# Minibinder replacements against a methylated-DNA--protein-cysteine methyltransferase

The target is a methylated-DNA--protein-cysteine methyltransferase from Spirochaetota, possibly a single domain of it. Enzymes of this family repair DNA by transferring an alkyl group to one of their own cysteines. The site comprises an exposed strand, neighbouring loops and one face of a helix.

Target sequence: MSIKYIETPIGIVELKSNQNNLAGLSVVNQKGIDIDIEPVLLEAEKQIHEYFAGTRKKFELDLYLSGTEFQLKVFQAVLKIPYGMSASYSDISNAIGNPKSMRAVGMANHKNPLPIIIPCHRVIGKNGSLTGYVFGVDVKKYVLDLEKSFDSVSS

Starting 88-residue minibinder: MARFILMIEAKEKDDDKGMFYFLIPKDEVLTLEELKEYIRKKVESLLKGGRLAENPEFEISSEGLSEEQIEELRELVREIIREYRERQ

Backbone model:
Amino acid sequence: MSIKYIETPIGIVELKSNQNNLAGLSVVNQKGIDIDIEPVLLEAEKQIHEYFAGTRKKFELDLYLSGTEFQLKVFQAVLKIPYGMSASYSDISNAIGNPKSMRAVGMANHKNPLPIIIPCHRVIGKNGSLTGYVFGVDVKKYVLDLEKSFDSVSS
Amino acid sequence: MARFILMIEAKEKDDDKGMFYFLIPKDEVLTLEELKEYIRKKVESLLKGGRLAENPEFEISSEGLSEEQIEELRELVREIIREYRERQ
């Protein structure tokens, strides 16, 4: 298990990798000690900084995802939502073949092991409501606003 | 979107499932043969490490390949796994 701490606009981020696949991203209260930094963590750090600077719209990293079968289906569907766009919870529940699972989709997104990389912040209520996020609604709003500000320049 | 994505089921020991997600960025240009070599390297590495499920589910998507080419890559993944299992 390799660990790296980086500073970002949303706080101190702890990155974890397993056999050179990015496996975890968390916001933490304090920097810990970096442990056996694998190349994927250096690449993830670079891409995360580029994302917050507005110069990167797609993450291109090898990942290891862990969770229930339902959670993994949700994450695979969420990964397809383009930068600067959003999908409803029902869009995701329909995409995974389980149309009545909207609340469970929200719960799966709250358990997202790689927020930002797996863009669960792009899943919102049909009325535009920000109902929840693994790092809190304020961070969700920040990240959505960030994407809108850089995406609107290209449109 | 990435030019190429391979998602393949990992071996699990607990109640949780795992999934490897590999990609080639849109700004990297690989020939079909180079892409086949990339796939072989990644899948064989996981097989040698005992990291793949016994009959792993997998998905392949690409913006730059035809459905016929994608199906060819799917058959390659199946063949790599079959060949490795038969040598055991």
């Amino acid at each position: 298990m390799s660990i790296k701490y980086i500073e970002t606009p949303i706080g101190i981020v702890e990155l974890k990798s397993n056999q050179n696949n990015l496996a975890g991203l968390s916001v933490v209260n304090q920097k810990g000690i970096d442990i056996d930094i694998e190349p994927v963590l250096l690449e993830a750090e670079k891409q995360i900084h580029e994302y917050f600077a507005g110069t990167r719209k797609k993450f291109e990293l090898d990942l290891y995802l862990s969770g229930t079968e339902f959670q993994l289906k949700v994450f695979q569907a969420v990964l397809k939502i383009p930068y600067g766009m959003s999908a409803s919870y029902s869009d995701i529940s329909n995409a995974i073949g389980n149309p009545k699972s909207m609340r469970a989709v929200g719960m799966a997104n709250h358990k997202n092991p790689l927020p930002i990389i797996i863009p669960c912040h792009r899943v919102i209520g049909k009325n535009g409501s920000l109902t929840g996020y693994v790092f809190g609604v304020d961070v969700k709003k920040y990240v959505l606003d960030l994407e809108k500000s850089f995406d609107s320049v290209s449109s | 979107m990435a030019r190429f994505i391979l998602m393949i089921e990992a071996k699990e020991k607990d109640d949780d499932k795992g999934m490897f997600y590999f990609l080639i960025p849109k700004d990297e240009v690989l020939t079909l043969e180079e892409l086949k070599e990339y796939i072989r390297k990644k899948v064989e590495s996981l097989l040698k490490g005992g990291r793949l499920a016994e009959n792993p589910e997998f998905e392949i998507s690409s913006e730059g390949l035809s459905e016929e080419q994608i199906e060819e890559l799917r058959e390659l993944v199946r063949e790599i796994i079959r060949e490795y299992r038969e040598r055991q």

The binder's second strand pairs with the target strand spanning L61 to G67. All structures and binding effects are computed, not measured. Each candidate is made from, and compared with, the incumbent, the best design so far.

## 1. R3->D

With R3->D, computed binding goes up. The arginine, in the binder's first strand, has no stable target contact, whereas aspartate forms a salt bridge with target K58. Charge complementarity probably explains the gain, which comes even though binder E28 now approaches the like-charged target E60. The candidate becomes the incumbent.

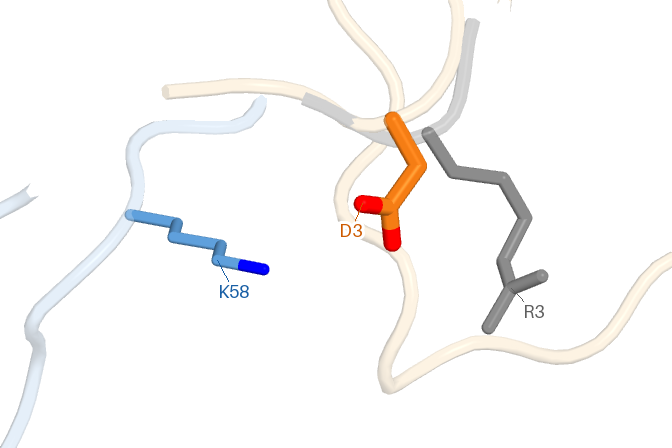
R3->D beside target K58, with the old binder overlaid on the new pose; close-ups show old side chains gray, new ones orange and target residues blue. Only one of the repeated predictions is pictured each time, with dashes for its possible hydrogen bonds; some don't hold up in repeat predictions, and the text doesn't count them.

## 2. A10->P

A10->P gives a poorer predicted binder and is discarded. The loop alanine only grazes target Y64, and proline adds just a glancing contact with target Q19. New hydrogen bonds form nearby, but binder K17 loses its backbone bond to target G67. Proline's rigidity may reshape the approach to the pairing strand.

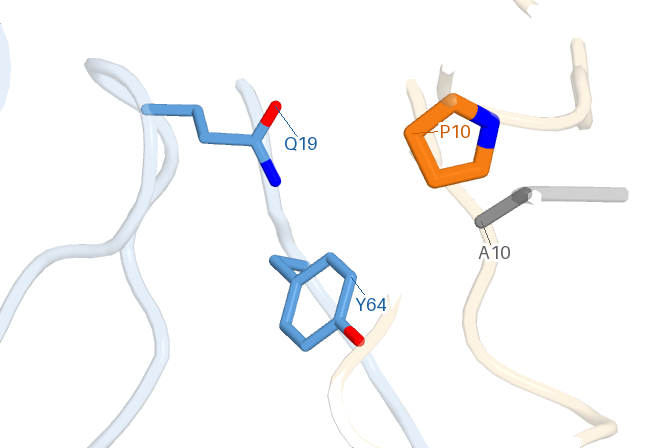
A10->P with target Q19 and Y64.

## 3. M19->Y/K26->Q/L30->K

M19->Y/K26->Q/L30->K leaves computed binding essentially unchanged. Tyrosine keeps the second strand's backbone hydrogen bond to target L65 and adds packing against target L72. In the following loop, position 26 still only brushes target K58, and position 30 has no lasting contact. Opposing effects could be hidden here, and the incumbent stays.

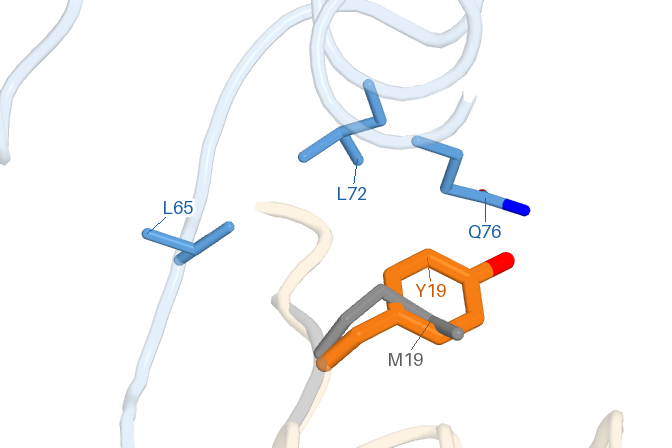
M19->Y with target L65, L72 and Q76.

## 4. Y21->F/F22->P/S61->M

The Y21->F/F22->P/S61->M candidate is far inferior by the score and is rejected. It cannot be placed reliably on the target, so its contacts are unknown. In the incumbent, Y21 pairs with target L63 and hydrogen-bonds to target Q76, F22 lies against target D62, and third-strand S61 skims target K80. Phenylalanine lacks tyrosine's hydroxyl and proline disrupts strands, but no single cause is isolated.

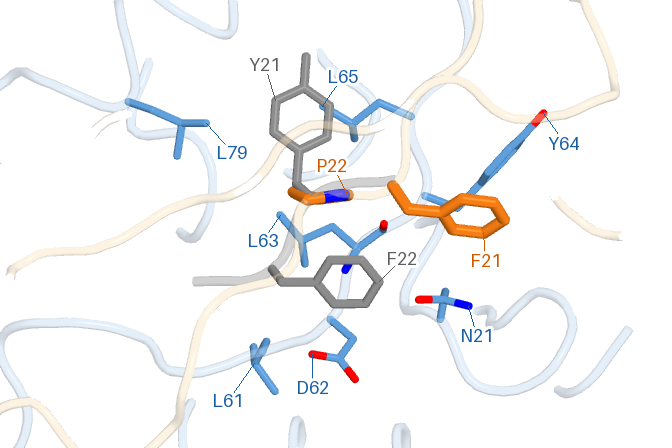
Y21->F and F22->P overlaid on the earlier design's pose, with target residues including D62, L63 and L79.

## 5. D3->R/K17->G/R51->K

Computed binding goes down with D3->R/K17->G/R51->K. Restoring R3 removes the salt bridge to target K58, and G17 gives up the contacts with target G67 and L72. Lysine at loop position 51 fails to reproduce arginine's hydrogen bonds to target N18 and Q19. The pose shifts, and binder M19 unpairs from target L65. Any of the three could contribute, and none is kept.

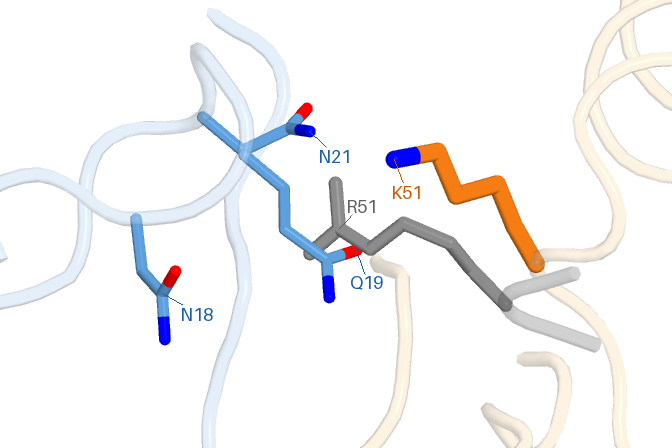
R51->K with target N18, Q19 and N21.

## 6. G18->L

G18->L is inferior by the score and is dropped. Glycine, in the pairing strand, sits lightly against target Y64, L65 and S66, while leucine packs against Y64 and S66. The added contact does not explain the decline; the position may have little room for a side chain.

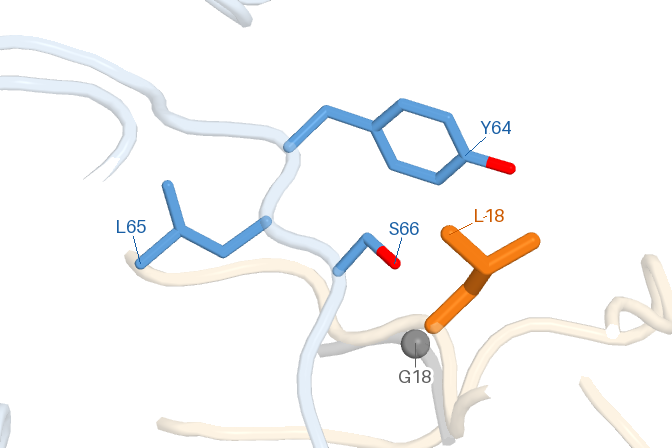
G18->L with target Y64, L65 and S66.

## 7. E28->M

E28->M makes a poorer predicted binder, so the incumbent stands. Methionine exchanges this loop's like-charge approach to target E60 for packing, which looks favorable locally. However, binder M7 leaves target Q76, and binder D16 and K17 lose their contacts with target G67. These distant losses may outweigh the relief.

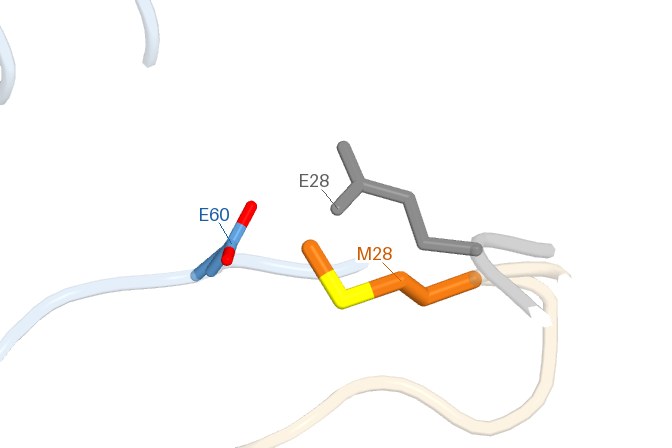
E28->M with target E60.

## 8. F22->H

On F22->H, computed binding goes down sharply. Phenylalanine rests on target D62, whereas histidine, in a shifted pose, pairs with target L63 and packs against L63 and L65, much as binder Y21 does in the incumbent. The backbone bonds from binder K17 and M19 disappear. The strand seems to slip out of register, and the candidate is rejected.

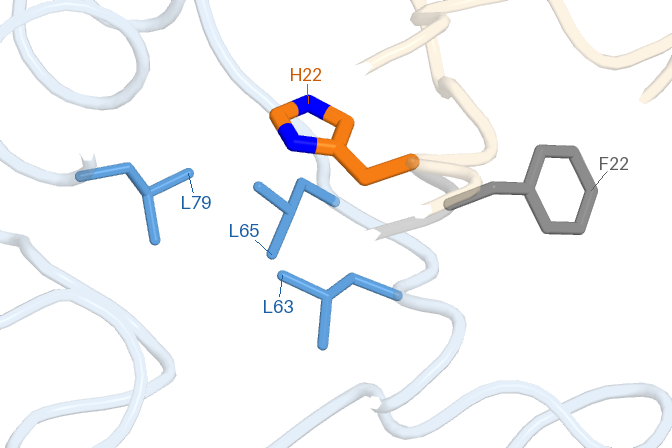
F22->H with target L63, L65 and L79, the old binder overlaid on the new pose.

## 9. K17->G

Alone, K17->G yields a poorer predicted binder and is not retained. Lysine supplies a backbone hydrogen bond to target G67 and packing against target L72; glycine manages only faint contacts with target Y64, S66 and G67. Its flexibility and missing side chain probably loosen this end of the strand, consistent with candidate 5.

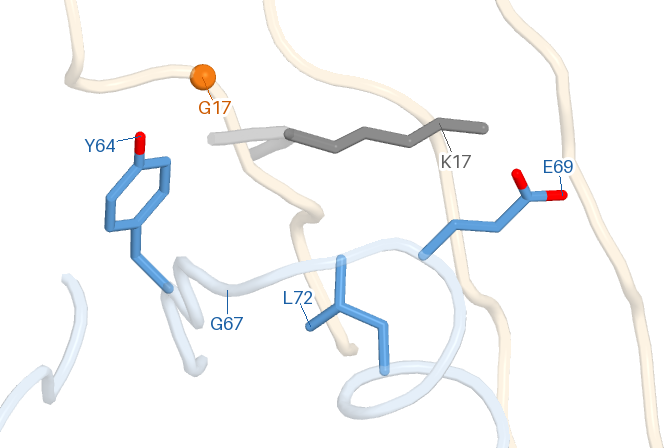
K17->G with target Y64, G67, E69 and L72.

## 10. G18->S/F20->L/R51->L

G18->S/F20->L/R51->L is inferior by the score, and all three are discarded. Serine gains hydrogen bonds to target Y64 and S66, and L20 packs against target N21 and Y64 as phenylalanine does. L51 still lies on target Q19 but cannot make arginine's hydrogen bonds. That loss is a plausible cause, though crowding at position 18 would also fit.

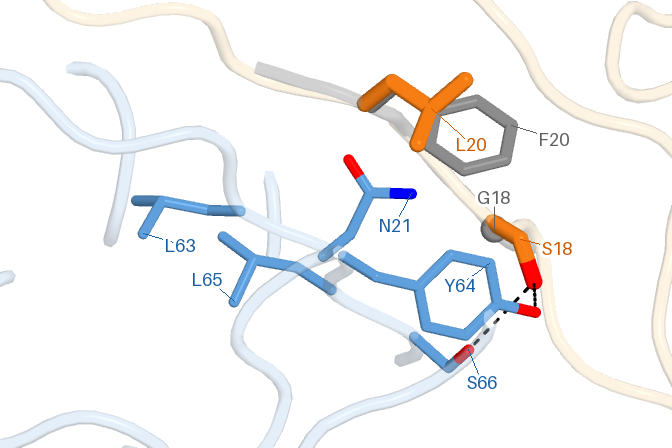
F20->L and G18->S with target residues including N21, Y64 and S66.

## 11. K26->Q

K26->Q by itself gives a better predicted binder, the new incumbent. The loop lysine grazes target K58, while glutamine has no persistent contact. Removing a positive charge near K58 may ease repulsion. If so, the accompanying replacements in candidate 3 presumably mask that benefit.

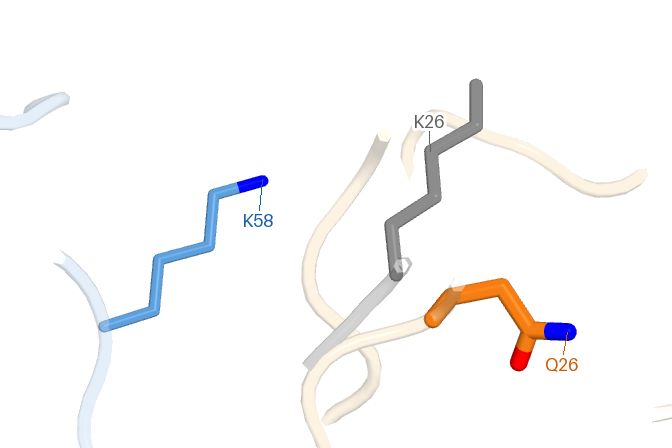
K26->Q with target K58.

## 12. F20->Y/I24->L/E59->L

Computed binding goes up with F20->Y/I24->L/E59->L, and all three carry forward. In the pairing strand, Y20 preserves the packing against target N21 and Y64, and L24 turns a slight contact with target E60 into packing. In the third strand, L59 gives up a hydrogen bond to target Q76 and only brushes it. Closer packing at position 24 may help, but the credit cannot be divided.

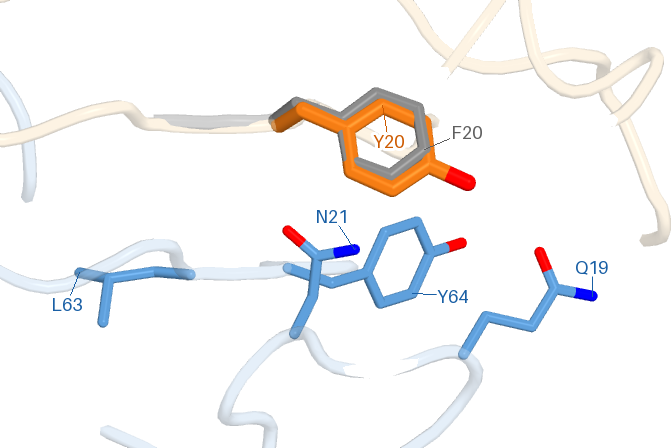
F20->Y with target Q19, N21, L63 and Y64.

## 13. Y21->T

Y21->T is superior by the score and becomes the incumbent. Threonine retains the backbone hydrogen bond to target L63 and packing against L63 and L65, but no longer reaches target L79. Binder M19 now packs against target L72. A small, beta-branched residue suits a strand and may let its neighbours settle closer to the helix.

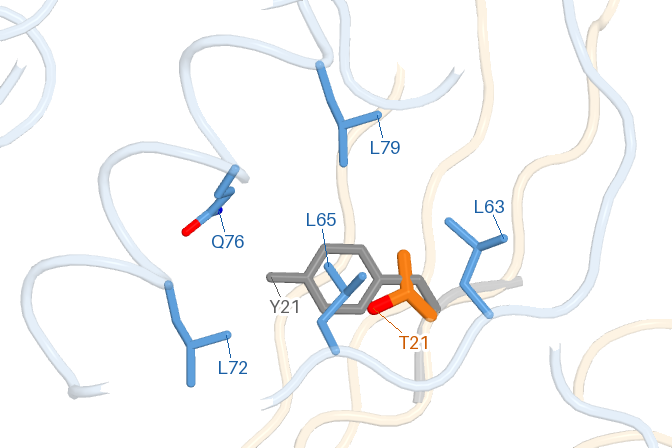
Y21->T with target L63, L65, L72, Q76 and L79.

## 14. A10->I

A10->I is a much poorer predicted binder and is set aside. Isoleucine packs against target Y64, which alanine merely skims. Binder E12 and Y20 gain hydrogen bonds, but Y20 loses its packing on target Y64, T21 on target L65 and F22 on target D62. Like proline, isoleucine seems to disturb the paired strand from this loop.

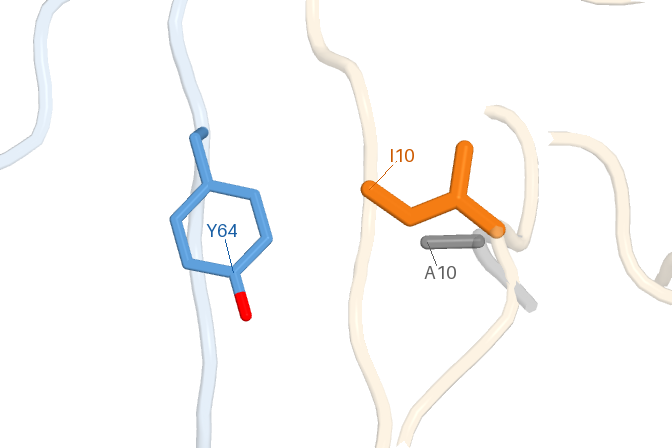
A10->I with target Y64.

## 15. I5->L/F22->D/D27->E

With I5->L/F22->D/D27->E, computed binding goes down steeply, and the incumbent remains. First-strand L5 packs against target L79, and loop residue E27 gains a salt bridge with target K58. However, D22 puts a negative charge where phenylalanine covered target D62, and binder P25 leaves target F59. Repulsion is plausible, although its share is not isolated.

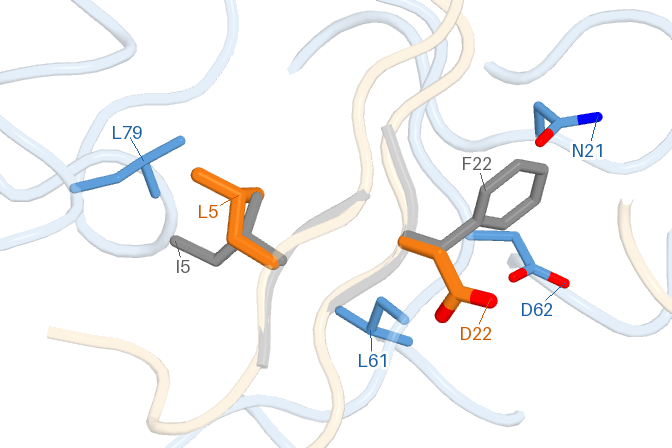
F22->D and I5->L with target N21, L61, D62 and L79.

## 16. D16->E

D16->E is about level by the score and is not adopted. The longer loop residue packs against target S66 instead of G67, while binder K17 moves from target L72 to E69. These exchanges appear to balance.

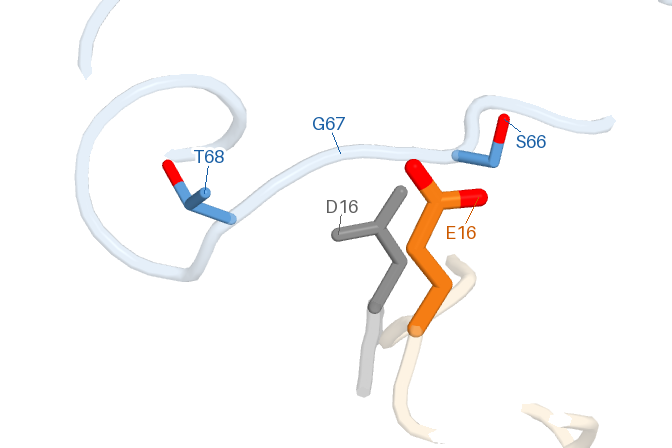
D16->E with target S66, G67 and T68.

## 17. I5->L

I5->L alone is far inferior by the score and is rejected. Both isomers only graze target L79, so the contacts offer no explanation. Isoleucine's branching may support the binder's own sheet. This replacement could also account for much of the decline in candidate 15.

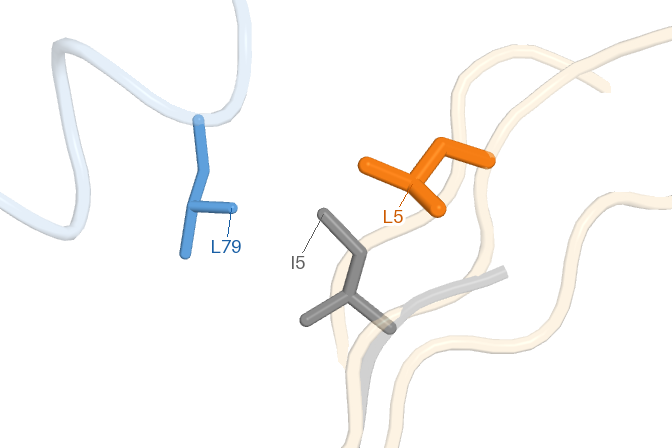
I5->L with target L79, the old binder overlaid on the new pose.

## Resulting design

The overall best is candidate 13, carrying R3->D/F20->Y/Y21->T/I24->L/K26->Q/E59->L. It is a far better predicted binder than the starting design, and its interface is modelled with confidence.

Final sequence: MADFILMIEAKEKDDDKGMYTFLLPQDEVLTLEELKEYIRKKVESLLKGGRLAENPEFLISSEGLSEEQIEELRELVREIIREYRERQ

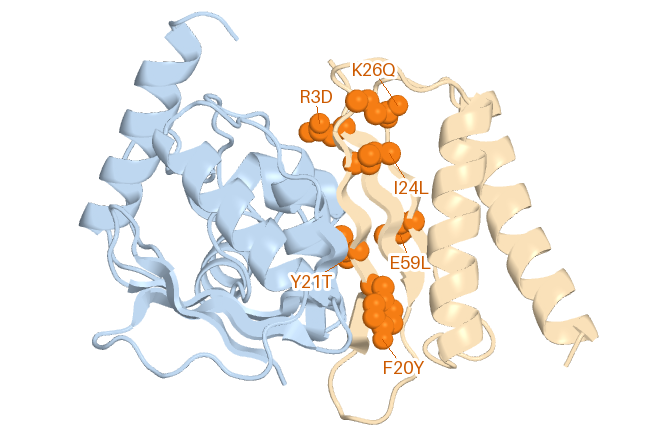
The final complex, with the target pale blue, the binder pale orange and side chains that differ from the start as orange spheres.

## What the predictions favor

The predictions favor a strand held in register, with binder positions 17, 19, 21 and 23 bonded through the backbone to target G67, L65, L63 and L61. Long side chains at 17 and 19 cover target L72, a compact threonine suits 21, and leucine at 23 reaches target F59, L63 and L79. On the strand's other face, the best design places aromatic rings at 20, against target N21 and Y64, and at 22, against target D62.

Near target K58, the predictions prefer an acidic residue at binder position 3 and neutral glutamine over lysine at 26. Binder K42 keeps its salt bridge to target D62, and R51 its hydrogen bond to target Q19, though neither is tested alone.

They disfavor glycine at binder position 17, anything tried other than glycine at 18 or alanine at 10, leucine at 5, methionine at 28, and the tested substitutes for F22. Added local contacts often accompany poorer computed binding, especially when the paired strand loses its own.